# A helical minibinder against ATP synthase subunit delta

The binder covers a helical face of ATP synthase subunit delta from an FCB group bacterium, where a hydrophobic patch lies inside a rim of charged, mostly basic side chains.

Target sequence: MNINKIGVRYAKALIALSVEKNIEDKVITDIRLINGLMHEEHRMEDFFKNPTVKMSDKIKFFQSVFQNNIDELTMKFLVMVINKGRELFLKDIFRNTIDFYRELKKIKEVTLITTNDIDSEIKENIINLMKNYFSKNYTIDIHHKVDEEQIGGFLLEVDNKQLDMTVKYQIETIKRDLINTTFQVKL

Starting binder, 90 residues: SFEEKFLEKFERFVEAVLEEFEEEFSEEEVEELEELREDVKEFVKENEKGDKEVAKLYFAVVIEELKELAEDGNPNLVKELQKLVDFVFN

Predicted structure:
Amino acid sequence: MNINKIGVRYAKALIALSVEKNIEDKVITDIRLINGLMHEEHRMEDFFKNPTVKMSDKIKFFQSVFQNNIDELTMKFLVMVINKGRELFLKDIFRNTIDFYRELKKIKEVTLITTNDIDSEIKENIINLMKNYFSKNYTIDIHHKVDEEQIGGFLLEVDNKQLDMTVKYQIETIKRDLINTTFQVKL
Amino acid sequence: SFEEKFLEKFERFVEAVLEEFEEEFSEEEVEELEELREDVKEFVKENEKGDKEVAKLYFAVVIEELKELAEDGNPNLVKELQKLVDFVFN
Repeated sequence: MNINKIGVRYAKALIALSVEKNIEDKVITDIRLINGLMHEEHRMEDFFKNPTVKMSDKIKFFQSVFQNNIDELTMKFLVMVINKGRELFLKDIFRNTIDFYRELKKIKEVTLITTNDIDSEIKENIINLMKNYFSKNYTIDIHHKVDEEQIGGFLLEVDNKQLDMTVKYQIETIKRDLINTTFQVKL
Repeated sequence: SFEEKFLEKFERFVEAVLEEFEEEFSEEEVEELEELREDVKEFVKENEKGDKEVAKLYFAVVIEELKELAEDGNPNLVKELQKLVDFVFN
């Protein structure tokens, strides 16, 4: 049984039904709450990993803790995962669910690394560059870090991939576009 | 109903594939087909109990399992899956 398949399968199912019901924002809020508690409270994870704990007791635990705080669909999903004996994959399921939700909502999280602090005008220009790079339909959420060792421009990290946005790269892109077209420069 | 039609065709699909082609499938593929069968049974069970949201969750899982089977590229599975799709949606 492929571990990656289980995490993806259940996440896609939850997202698909949540979207059909128009409650994906609430469901993702619930998933973040549960996932956060599982990472902060080791007793919760230890309880689920304990092979002597009955399936029914795991279900009762989720119900007692979350019943009044999460959407009914989220609770029923958790119960279904436990009934399938897949509760040890919950962290993987939640991670995939959050990732699919971000892609659904066209959100790209970008880490900007610079040698100095930058003002809001420069951040807005970088947002516009990223919208041109991916698609103007994406919302760009920038997290700024300063690294004094960064020289000759700035570094962008998107989905664990680095983009070289140095001045040299930008100039080379503009020059190439002017040669190939006589009009607007695009990233 | 659509759900009852779905169950009948899924059971026939799984039975036909396992009976005619089991020796051509890996142990993992057989396990995935049995899991699909179980999830379809849970879908029907929950639908008959009137728990529509749980039934829809199992149905969503079944759909993802079918997509996974279609992507695996086993010619005999794809051929049988096409028959199921044609029957259910035509």

The binder's third helix lays Leu57, Ala60 and Val61 across target Tyr10, Ala13, Leu17, Leu73, Phe77 and Met80. Around them, its acidic residues pair with target Lys5, Arg9, Lys21, Lys76, Lys84 and Arg86. All structures and binding outcomes here are computed, not measured.

## 1. L57V, A60E, V61A

With L57V, A60E and V61A, predicted binding is greatly reduced from the start. No reliable complex emerges. Shortening binder Leu57 and Val61 probably underfills the patch, while Glu60 would push a charge against target Ala13.

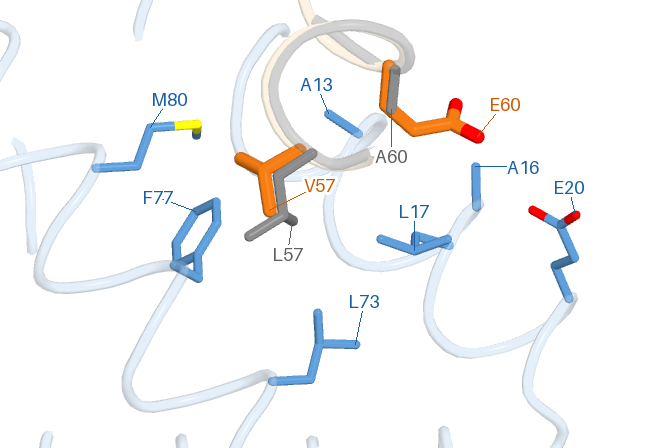
L57V and A60E overlaid on the earlier pose near target Ala13, Leu17 and Phe77, with old side chains gray, new ones orange and target residues blue. The close-ups each come from a single predicted structure, whose polar contacts are dashed; the text goes by what most predictions agree on, which may be fewer bonds.

## 2. E35M, L57F, V61R, E64K

The mutant carrying E35M, L57F, V61R and E64K is expected to be a much weaker binder than the start. Its placement is uncertain, but Met35 cannot keep the salt bridges to target Arg9 and Arg86, and the new positive charges would face a basic rim.

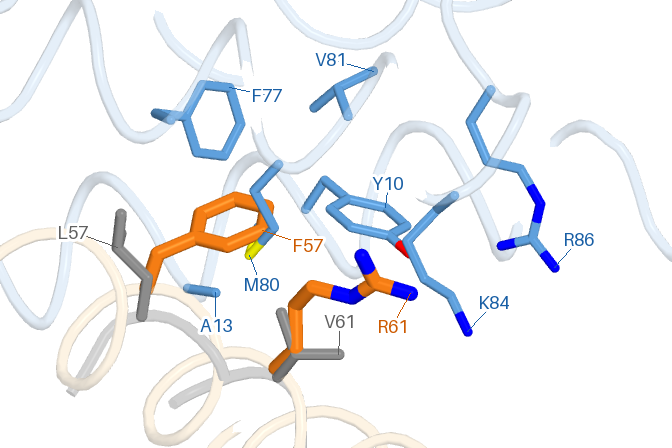
L57F and V61R overlaid on the earlier pose, with target Tyr10, Phe77 and Met80.

## 3. K52R, E53Q

K52R with E53Q is predicted to be beneficial, and this mutant becomes the working design. Binder Glu53 paired with target Lys21 and Lys76 but sat close to Glu72. Glutamine hydrogen-bonds to Lys76 and plausibly relieves that repulsion. Binder residue 52 makes no consistent contact in either form.

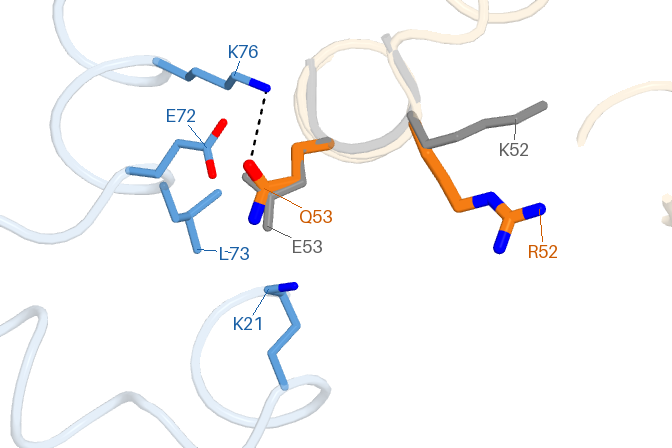
E53Q and K52R, with target Lys21, Glu72 and Lys76.

## 4. D51K, L57F, D72Y

Predicted binding is reduced by D51K, L57F and D72Y. The binder loses salt bridges to target Lys76 and Lys5, although its new tyrosine hydrogen-bonds to the latter. Binder Phe57 reaches target Leu14, but the pose shifts and binder Val61 leaves target Met80, suggesting that the ring is hard to accommodate.

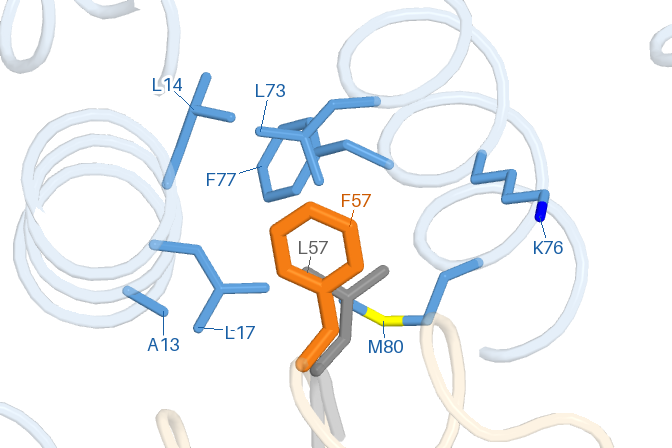
L57F with the old binder overlaid on the new pose, among target Leu14, Leu17 and Phe77.

## 5. E35A, Q53K, E68D

Together, E35A, Q53K and E68D are predicted to be strongly deleterious. Binder Lys53 gains a salt bridge to target Glu72, and binder Asp68 keeps the one to Arg9. However, target Arg9 loses its pairing with binder residues 35 and 65, and target Arg86 is only grazed, which may outweigh the gain.

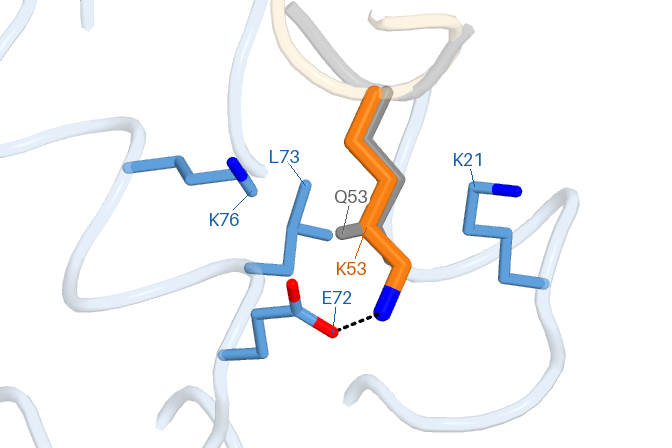
Q53K beside target Glu72 and Lys76.

## 6. D39Q, L57E, V61F

D39Q, L57E and V61F sharply reduce predicted binding. The binder finds no convincing position. Its Glu57 would bury a charge in the hydrophobic patch, its Phe61 may crowd the interface, and its Gln39 cannot keep the salt bridge to target Lys84.

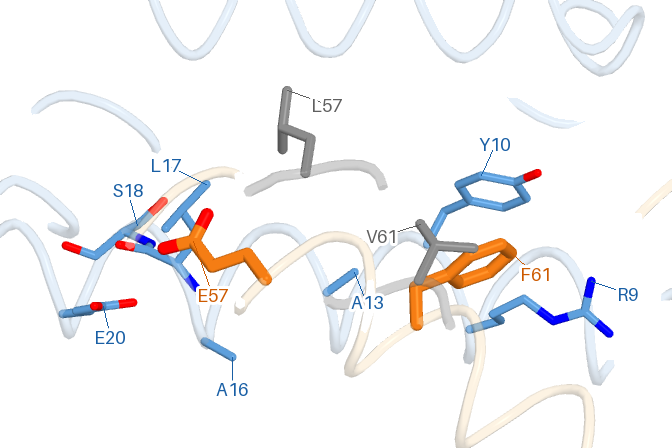
L57E and V61F overlaid on the earlier pose, with target Tyr10, Ala13 and Leu17.

## 7. E32K, V54S

With E32K and V54S, the mutant is expected to be a weaker binder. Binder Lys32 brings a like charge near target Lys5, and binder Ser54 gives up most of valine's packing against target Lys76. Either swap could be responsible.

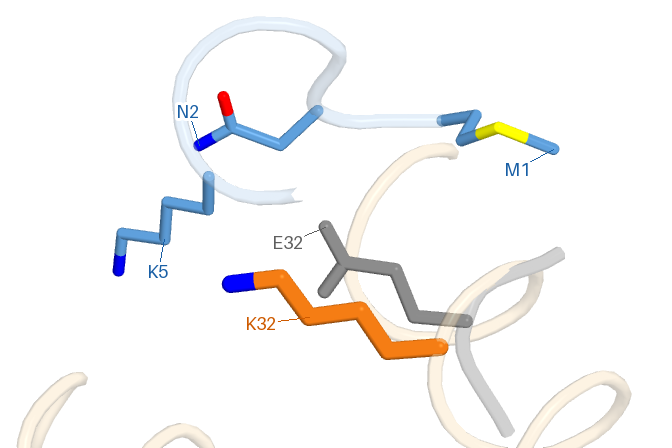
E32K near target Met1, Asn2 and Lys5.

## 8. E28A, L57Q

Predicted binding falls steeply with E28A and L57Q. Binder Glu28 only brushed the target's N-terminus, so suspicion falls on Gln57. It keeps most of leucine's neighbours and hydrogen-bonds to the backbone of target Leu73, but that probably does not repay the cost of burying an amide.

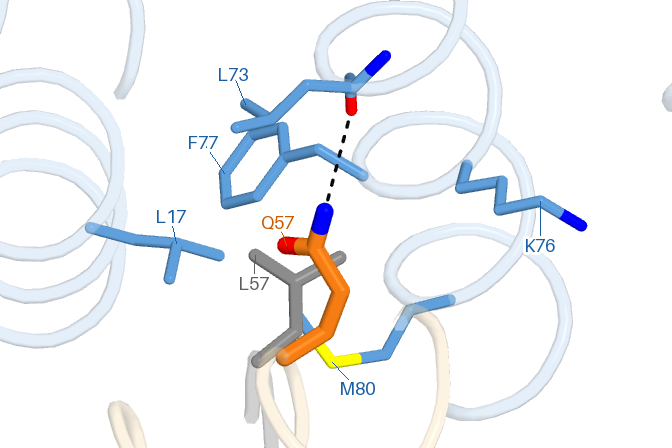
L57Q among target Leu17, Leu73, Phe77 and Met80.

## 9. E28W, E35Q, K56W

The combination of E28W, E35Q and K56W is predicted to be deleterious. Binder Gln35 trades salt bridges with target Arg9 and Arg86 for a hydrogen bond to Arg86. Binder Trp56 still rests on target Leu17 but loses lysine's pairing with target Glu20, and binder Trp28 hardly reaches the target. Lost charge pairing is a likely cause.

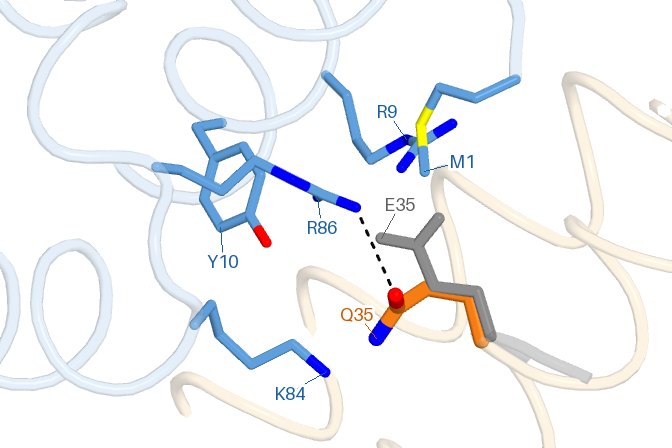
E35Q with target Arg9, Lys84 and Arg86.

## 10. F43H, Q53L, E71G, F89M

Predicted binding is improved by F43H, Q53L, E71G and F89M, and all enter the working design. Binder Leu53 lies against target Leu73 and the side chains of Lys21, Glu72 and Lys76, whose carbon stems can suit a nonpolar partner. Binder His43 hydrogen-bonds to target Lys84, binder Met89 reaches target Ala16 and Glu20, and binder Gly71 stays out of the interface.

The pose shifts, and binder Glu35 loses its salt bridges. Broader packing may compensate, though no swap can be credited alone.

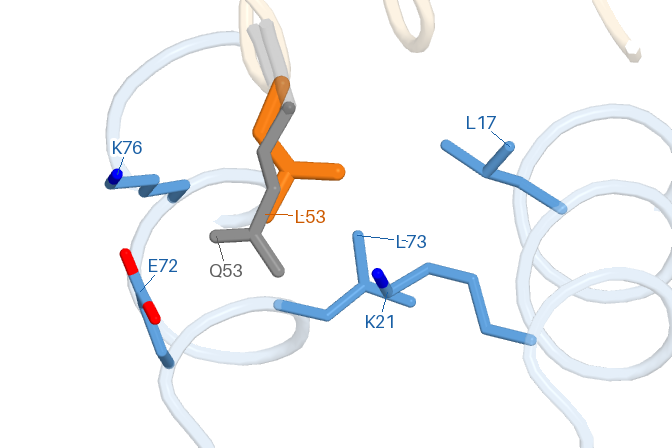
Q53L with target Lys21, Glu72, Leu73 and Lys76.

## 11. E11D, E42R

E11D with E42R is predicted to be about neutral, so the working design stands. Neither binder position engages the target consistently, before or after.

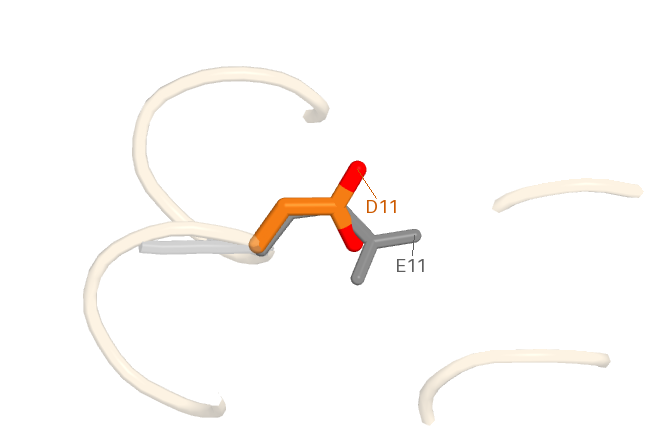
E11D, with no target residue near enough to draw.

## 12. D51N, L57F, E65G

A much weaker binder is expected from D51N, L57F and E65G. Binder Asn51 lets go of target Lys76, and binder Gly65 loses the salt bridge to target Arg9 and may loosen its own helix. Binder Phe57 again reaches target Leu14, but now leaves Lys76. New salt bridges from binder Glu32 and Glu35 apparently cannot make up the difference.

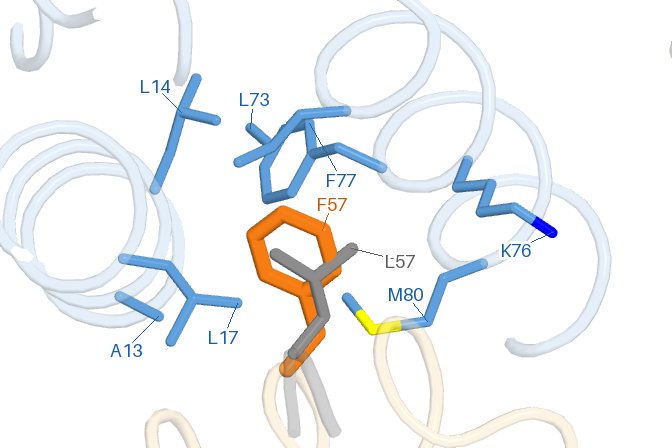
L57F among target Leu14, Leu17, Lys76 and Phe77.

## 13. H43E, V61Q

H43E and V61Q reduce predicted binding. Binder Glu43 forms a salt bridge with target Lys84, but binder Gln61 rests only on target Tyr10, where valine also covered Arg9 and Ala13. A polar group at this central position seems the likelier cost.

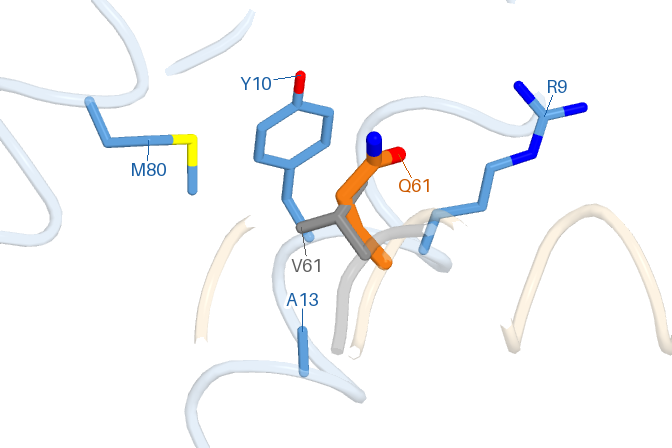
V61Q with target Arg9, Tyr10 and Ala13.

## 14. D51F, V54T, K56W

The swaps D51F, V54T and K56W are predicted to be highly deleterious. There is no dependable pose to interpret. Binder Asp51 and Val54 both held target Lys76, so removing the charge of one and making the other polar may undo that grip.

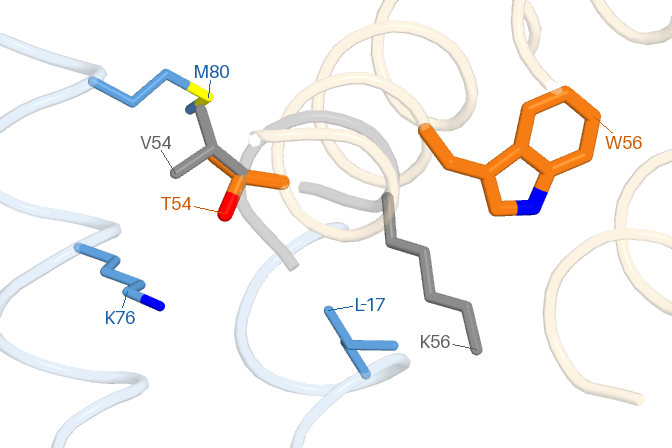
K56W and V54T overlaid on the earlier pose, with target Leu17, Lys76 and Met80.

## 15. V54I, A55N, N74S

With V54I, A55N and N74S, the mutant is expected to be a stronger binder, and it becomes the working design. Binder Ile54, one carbon larger than valine, keeps target Lys76 and extends to Val79 and Met80. Binder Tyr58 regains target Met80, and binder Met89 meets target Leu17. The other swaps make no lasting contact, so isoleucine is the probable, though unisolated, contributor.

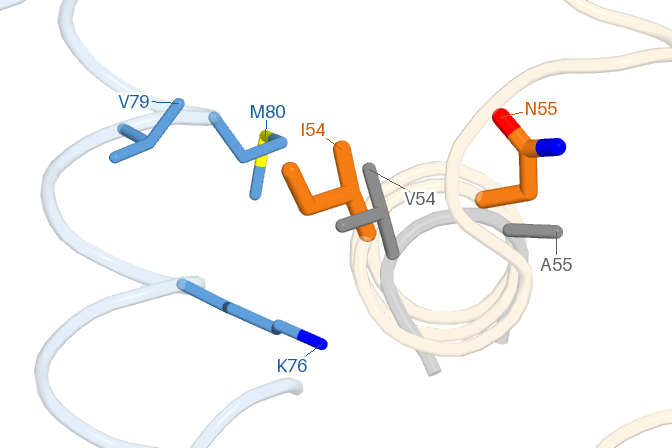
V54I and A55N, with target Lys76, Val79 and Met80.

## 16. L53Y, Y58M, E64Q, E65D

L53Y, Y58M, E64Q and E65D leave predicted binding far lower. Binder Tyr53 abandons target Glu72, Leu73 and Lys76 for Lys21, binder Met58 loses target Met80, and binder Gln64 loses target Ala13. Binder Asp65 still pairs with target Arg9, so thinner packing is the more plausible explanation.

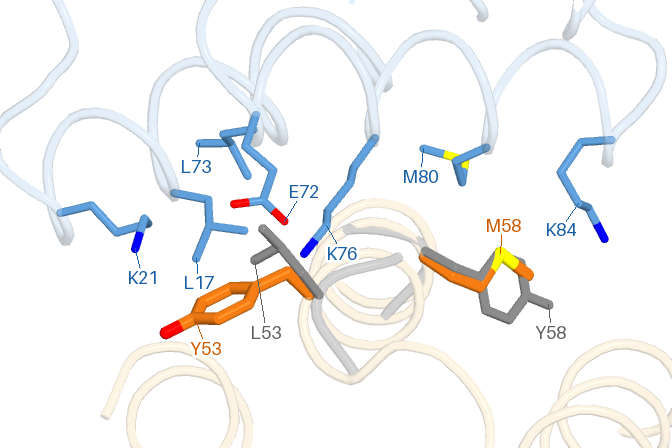
L53Y and Y58M, with target Lys21, Leu73, Met80 and Lys84.

## What this target wants

The best design is mutant 15, predicted to bind far better than the start. It carries F43H, K52R, E53L, V54I, A55N, E71G, N74S and F89M.

Final sequence: SFEEKFLEKFERFVEAVLEEFEEEFSEEEVEELEELREDVKEHVKENEKGDRLINKLYFAVVIEELKELAGDGSPNLVKELQKLVDFVMN

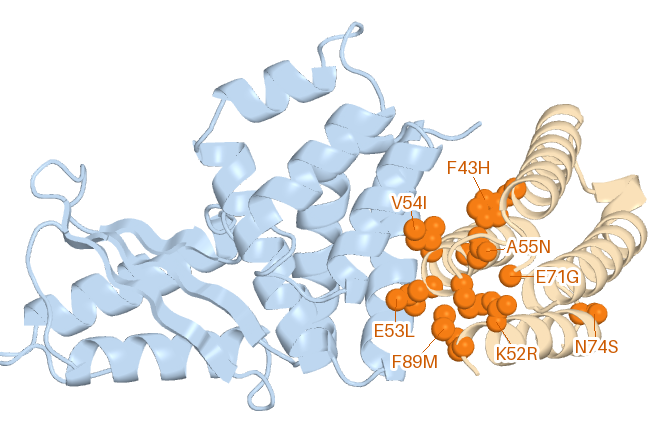
The final complex, with the target pale blue, the binder pale orange and side chains that differ from the start as orange spheres.

The predictions favor an aliphatic stripe along the binder's third helix. Its Leu57 sits among target Leu17, Leu73 and Phe77, and its Ala60 and Val61 cover target Ala13, with the valine also on Tyr10. Binder Leu53 and Ile54 extend the stripe around target Lys76, while binder Tyr58 and Met89 flank it at target Met80 and Leu17, respectively.

At the rim, they favor acidic or hydrogen-bonding partners: binder Asp51 for target Lys76, binder Glu65 and Glu68 for target Arg9, and binder His43 for target Lys84.

They disfavor polar residues at binder positions 54, 57 and 61, lysine or tyrosine at 53, and loss of the acids at 51 and 65. Every mutant that replaces Leu57 or Val61 fares worse, even when it gains a contact. Because the swaps come in groups, each of these preferences remains an inference.